Side-chain preferences of a minibinder against a Nitrobacteraceae plasmid stabilization protein

The starting design was a helical minibinder of 94 residues, modelled against two helices and a strand of its target, a plasmid stabilization system protein from Nitrobacteraceae. All structures and binding effects described here were computed and remain to be tested by experiment.

Target sequence: MKIVYSRQAIADLLRAAEYYTLNASPTVARSIGRRIEDVIQRIATAPESAPRVSQRSKVRTVVVIRYPFRIFYRIQLGQIEILHIRHTSRRPPGPEE

Starting design: MLSKKEKKELEKKVKKDYKKRLKLLEKRVKELLEAGFSASIVLQYHDFFVQRHLEKKLPSKSKEYREAFLEVMKGYRKRFEKLAEEYEKKEAGE

The binder's first helix laid Arg28, Leu32 and Ala35 over target Leu13, Leu14 and Ala17. In the following loop, Phe37 sat between the target helices and Ser38 hydrogen-bonded to target Glu37. The second helix contributed Ile41, Gln44, Tyr45 and Phe48 around target Tyr5 and Ile10, while the third brought Glu91 to target Arg30 and Arg34. Each variant carried one binder mutation and was compared with the working design, the best up to that point.

Leu32Lys, in the first helix, was predicted to be strongly deleterious. Leucine had rested against target Leu13 and Leu14, whereas the lysine variant could not be placed reliably on the target. Burying a charge against this hydrophobic patch was probably costly.

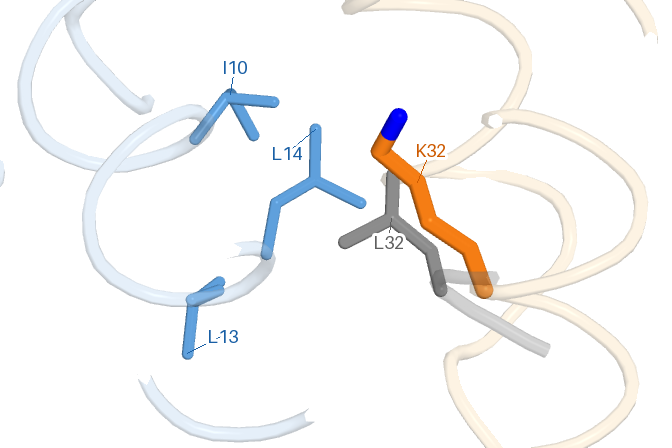
Leu32Lys, with the old side chain in gray, the new one in orange, and target Ile10, Leu13 and Leu14 in blue. Each close-up shows one of several predicted models, with close polar atoms joined by dashes; only those that persist from model to model count as bonds in the text.

For Glu91Phe, in the third helix, the predicted effect was positive, and the variant became the working design. Phenylalanine gave up the salt bridges to target Arg30 and Arg34 but stayed against Arg30, while binder Glu94 gained a bridge to Arg34. An aromatic ring can lie favorably along an arginine, which may have contributed.

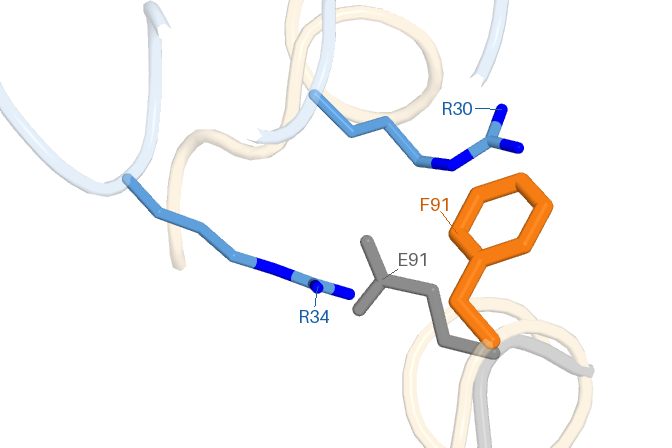
Glu91Phe beside target Arg30 and Arg34.

The loop mutation Gly36Tyr had a strongly negative predicted effect. Glycine had only grazed target Arg30, Gly33, Arg34 and Glu37, and with tyrosine no dependable binding arrangement emerged. The loop may have passed too close to this helix to admit a ring.

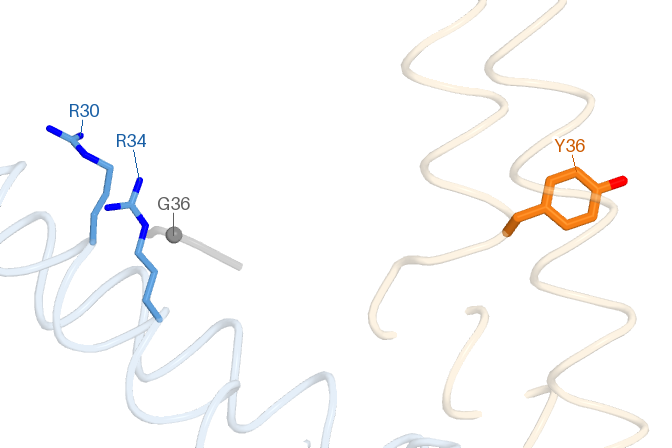
Gly36Tyr overlaid on the earlier design's pose, with target Arg30 and Arg34.

At the next loop position, Phe37Ile was predicted to be highly deleterious. The ring had contacted target Leu13, Gly33 and Ile36, of which isoleucine kept only Gly33, and binder Gln44 lost its packing against target Tyr5. The shorter, branched side chain apparently could not span both helices.

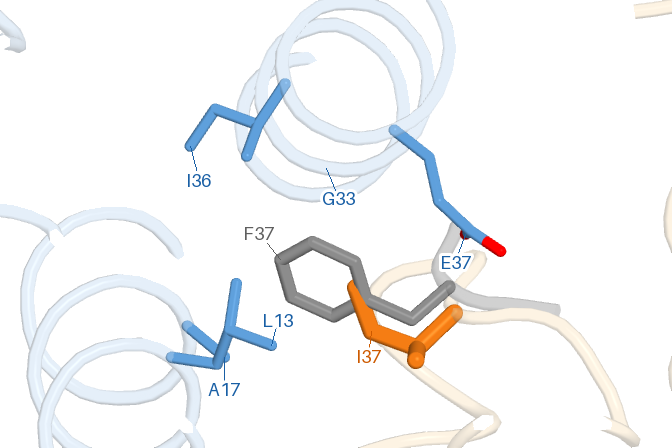
Phe37Ile among target Leu13, Ala17, Gly33, Ile36 and Glu37.

Ser40Tyr, in the second helix, was predicted to be neutral and was not kept. Serine had made marginal contact with target Glu37, whereas tyrosine lay against target Ile3 and Tyr5 and hydrogen-bonded to the Ile3 backbone. These added contacts brought no evident advantage.

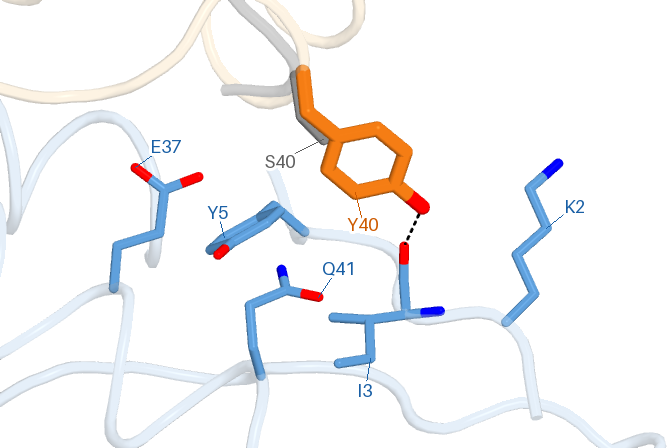
Ser40Tyr with target Ile3, Tyr5 and Glu37.

Ser40Asp was predicted to be beneficial and joined Phe91 in the working design. Aspartate exchanged the faint contact with target Glu37 for similarly faint ones with target Ile3 and Tyr5. The contacts did not explain the gain.

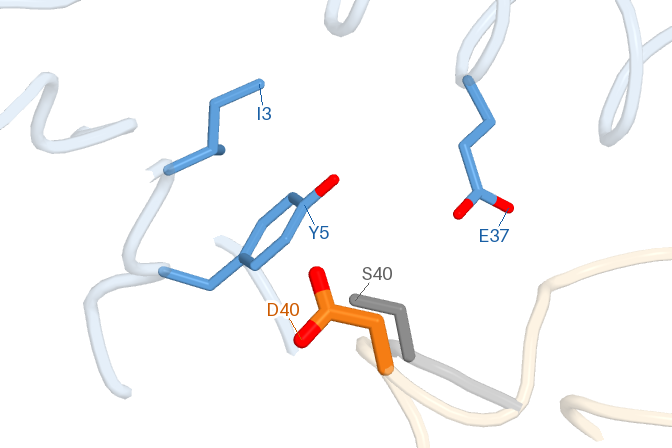
Ser40Asp near target Ile3, Tyr5 and Glu37.

The predicted effect of Ile41Arg, also in the second helix, was strongly negative. Isoleucine had nestled among target Tyr5, Leu13 and Glu37. Arginine added a hydrogen bond to that tyrosine and a salt bridge to the glutamate, but binder Leu32 lost contact with target Leu13. The polar bonds probably failed to repay the cost of fitting a long, charged side chain into a largely hydrophobic site.

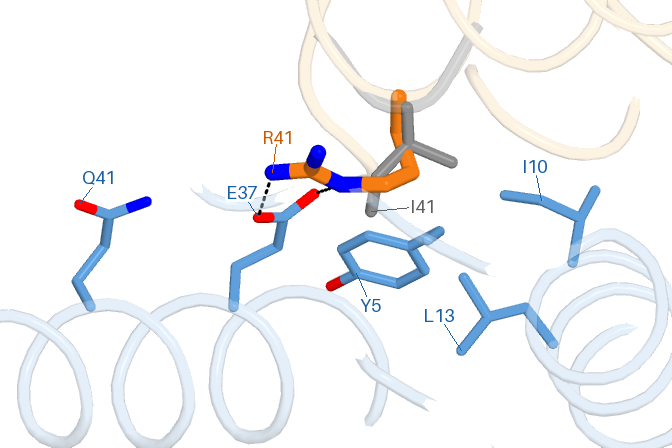
Ile41Arg among target Tyr5, Ile10, Leu13 and Glu37.

Phe91Tyr was neutral in the prediction, so phenylalanine stayed. Both rings lay against target Arg30, and the tyrosine variant added a backbone hydrogen bond with target Arg34. The shared ring seemed to matter more than the hydroxyl.

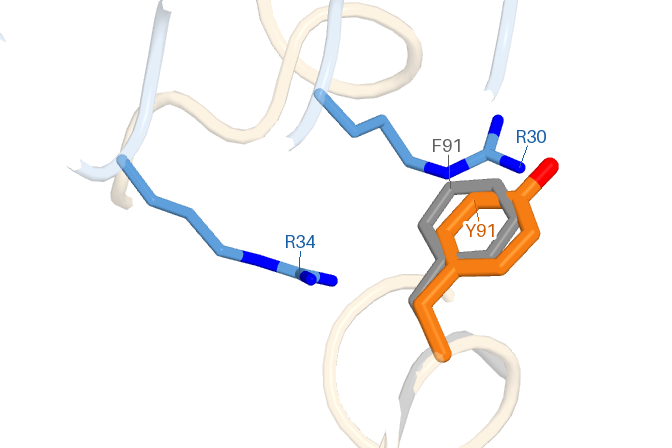
Phe91Tyr beside target Arg30 and Arg34.

Shortening a first-helix side chain with Leu32Val was predicted to be strongly deleterious. Valine retained target Leu14 but no longer reached target Leu13, and binder Tyr45 came away from target Leu14. Hydrophobic character alone appeared insufficient here.

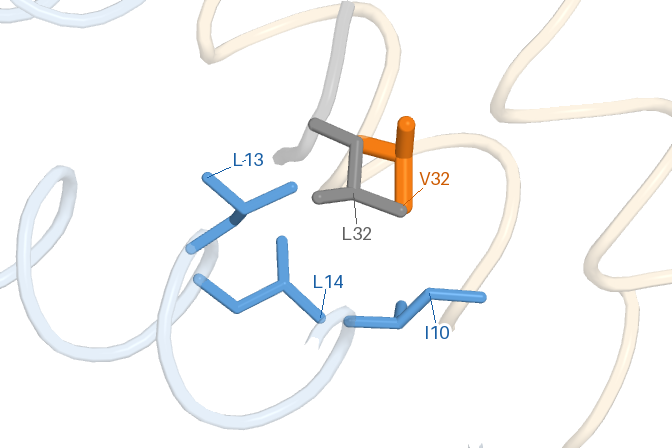
Leu32Val with target Ile10, Leu13 and Leu14.

With Leu32Met, the predicted effect was negative, though less severe. Methionine likewise kept only target Leu14. Binder Phe37 gained contact with that leucine but left target Gly33, while binder Ala35 and Tyr45 parted from target Ala17 and Leu14, respectively. Its length may have made methionine a closer substitute than valine, without supplying the shape that supported the neighboring contacts.

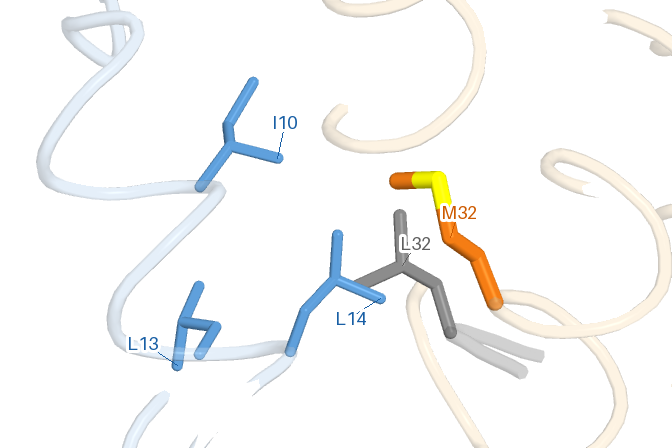
Leu32Met with target Ile10, Leu13 and Leu14.

Gly36Glu was predicted to be highly deleterious. Where glycine had skimmed the surface, glutamate pressed against target Arg30 and Arg34 and formed a salt bridge with the latter. However, binder Glu34 lost its bridge to target Arg30, and binder Ile41 its packing against target Glu37. Even a complementary charge seemed unable to compensate for crowding the loop.

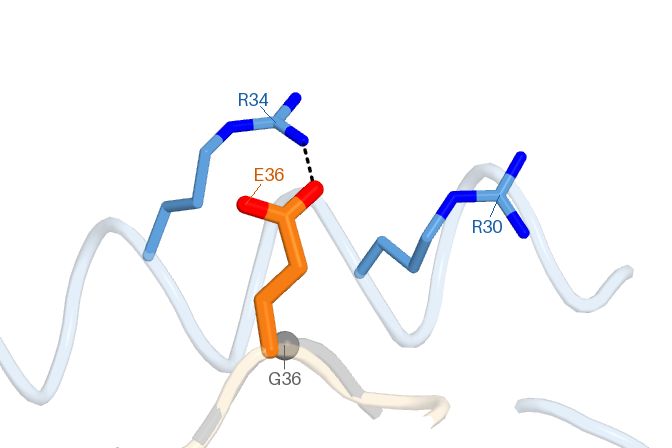
Gly36Glu beside target Arg30 and Arg34.

Phe37Thr produced a large negative predicted effect. The ring's packing against target Leu13 and Gly33 gave way to a glancing contact with target Glu37, and binder Leu32 shifted from target Leu13 to Ile10. Like isoleucine, the small, polar threonine probably left the space between the helices underfilled.

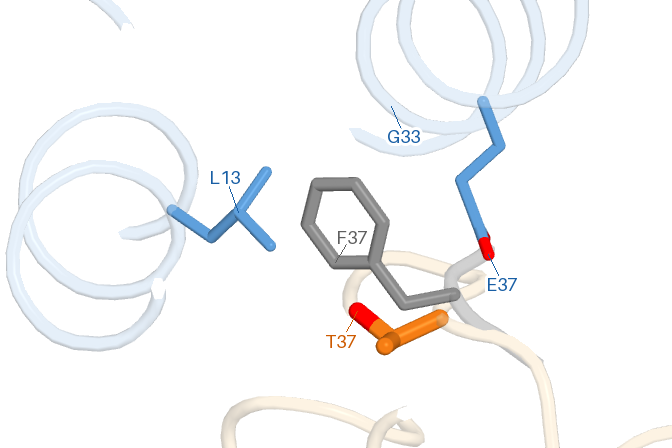
Phe37Thr with target Leu13, Gly33 and Glu37.

At the end of the first helix, Ala35Trp was predicted to be strongly deleterious. Alanine had contacted target Ala17; tryptophan also reached target Ala16, Gly33 and Ile36, and its backbone hydrogen-bonded to that of target Arg34. Meanwhile, binder Leu32 and Ile41 both lost target Leu13, and binder Ser38 lost its backbone hydrogen bond with target Glu37. The bulky ring apparently gained its contacts by displacing more useful ones.

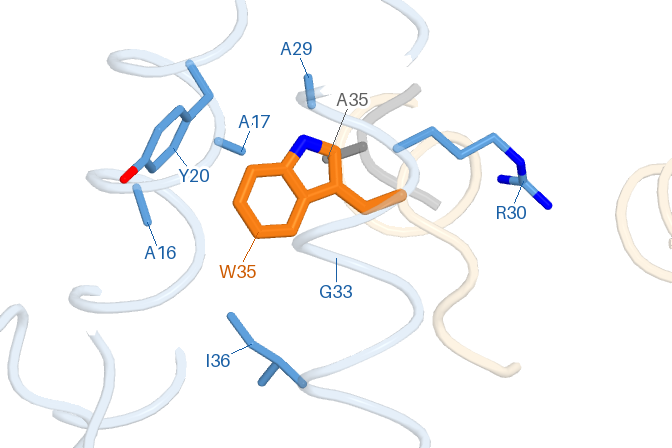
Ala35Trp among target Ala16, Ala17, Gly33 and Ile36.

For Gly36Gln, the predicted effect was strongly negative. Glycine's light contacts with target Arg30, Arg34 and Glu37 were replaced by a complex too uncertain to interpret. Aromatic, acidic and uncharged polar replacements had all fared badly, suggesting a need for glycine's small size or its backbone flexibility.

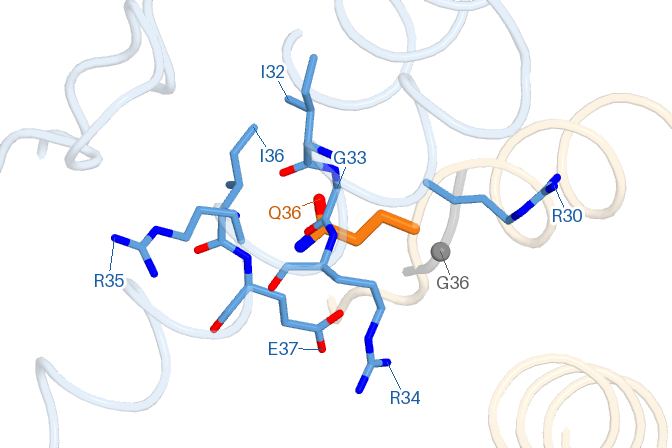
Gly36Gln overlaid on the earlier design's pose, with target Arg30, Gly33, Arg34 and Glu37.

Phe48His, in the second helix, was predicted to be beneficial and entered the working design. Phenylalanine had covered target Tyr5, Ser6, Arg7 and Ile10. Histidine kept the packing against target Ser6 and Arg7 and hydrogen-bonded to the backbone of target Tyr5. A polar ring may have suited the exposed strand backbone well enough to outweigh the reduced packing, including a lost contact between binder Leu32 and target Leu13.

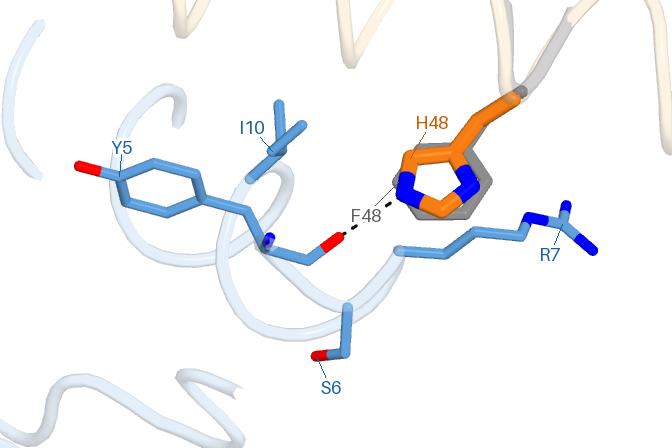
Phe48His with target Tyr5, Ser6, Arg7 and Ile10.

Further along that helix, Gln51Glu had a neutral predicted effect and was not retained. Glutamine had no consistent partner on the target, and glutamate only brushed target Arg7, probably too loosely for the opposite charges to help. Binder Phe91 also gained a backbone hydrogen bond with target Arg34, to no apparent benefit.

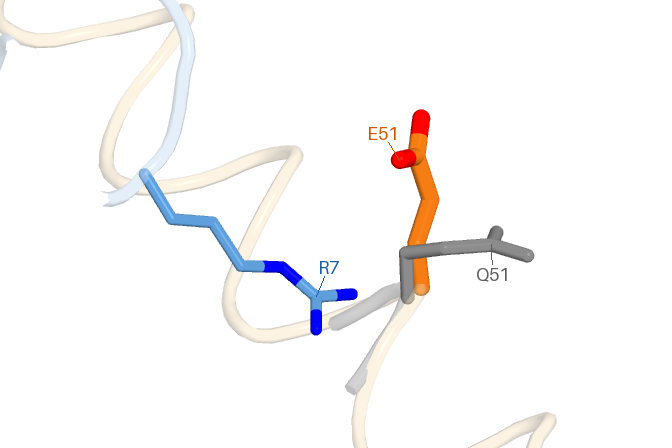
Gln51Glu near target Arg7.

Glu94Thr, at the binder's C-terminus, was predicted to be neutral, leaving the working design unchanged. Salt bridges to target Arg30 and Arg34 were replaced by a backbone hydrogen bond with Arg34. Such bridges may contribute little at a chain end, which is often mobile and exposed to water.

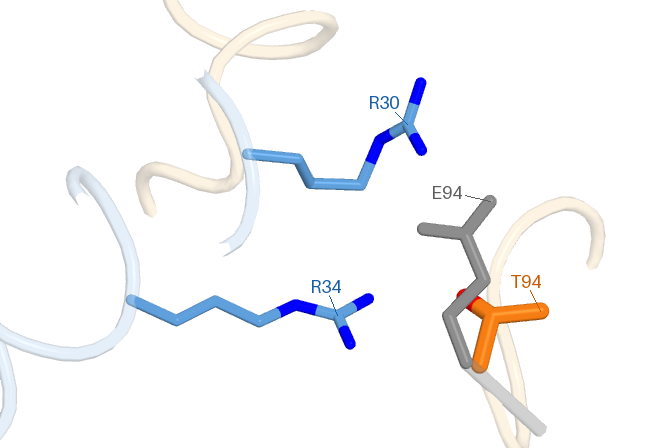
Glu94Thr beside target Arg30 and Arg34.

The best design overall combined Ser40Asp, Phe48His and Glu91Phe. Its interface was modelled with confidence, and its predicted improvement over the starting design was large.

Final design: MLSKKEKKELEKKVKKDYKKRLKLLEKRVKELLEAGFSADIVLQYHDHFVQRHLEKKLPSKSKEYREAFLEVMKGYRKRFEKLAEEYEKKFAGE

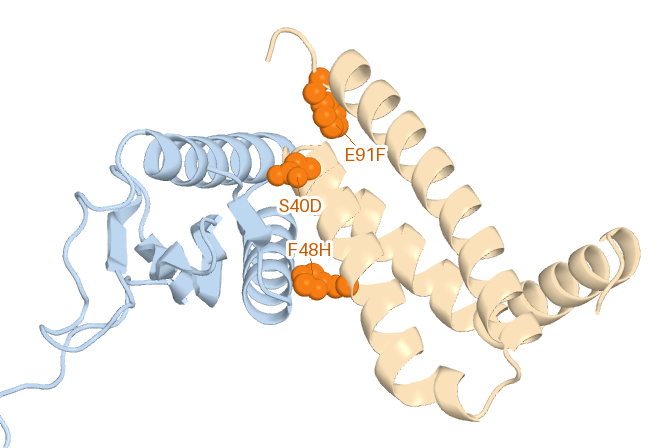
The final complex, with the target in pale blue, the binder in pale orange, and the Ser40Asp, Phe48His and Glu91Phe side chains as orange spheres.

Taken together, the predictions favored a closely fitted hydrophobic center over target Leu13 and Leu14, built from leucine at binder position 32, phenylalanine at 37 and isoleucine at 41, with small residues, alanine and glycine, at 35 and 36. Binder Ser38, Gln44 and Tyr45 supported this center, although their preferences were not tested. Around it, the predictions favored a hydrogen-bonding histidine at binder position 48 facing the target strand, an aromatic ring at 91 against target Arg30 and, for unclear reasons, aspartate at binder position 40. Binder positions 51 and 94 tolerated the replacements tried. The changes to avoid were charge in the hydrophobic center, smaller or differently shaped side chains at 32 and 37, and added bulk at 35 or 36, even where that bulk created new contacts.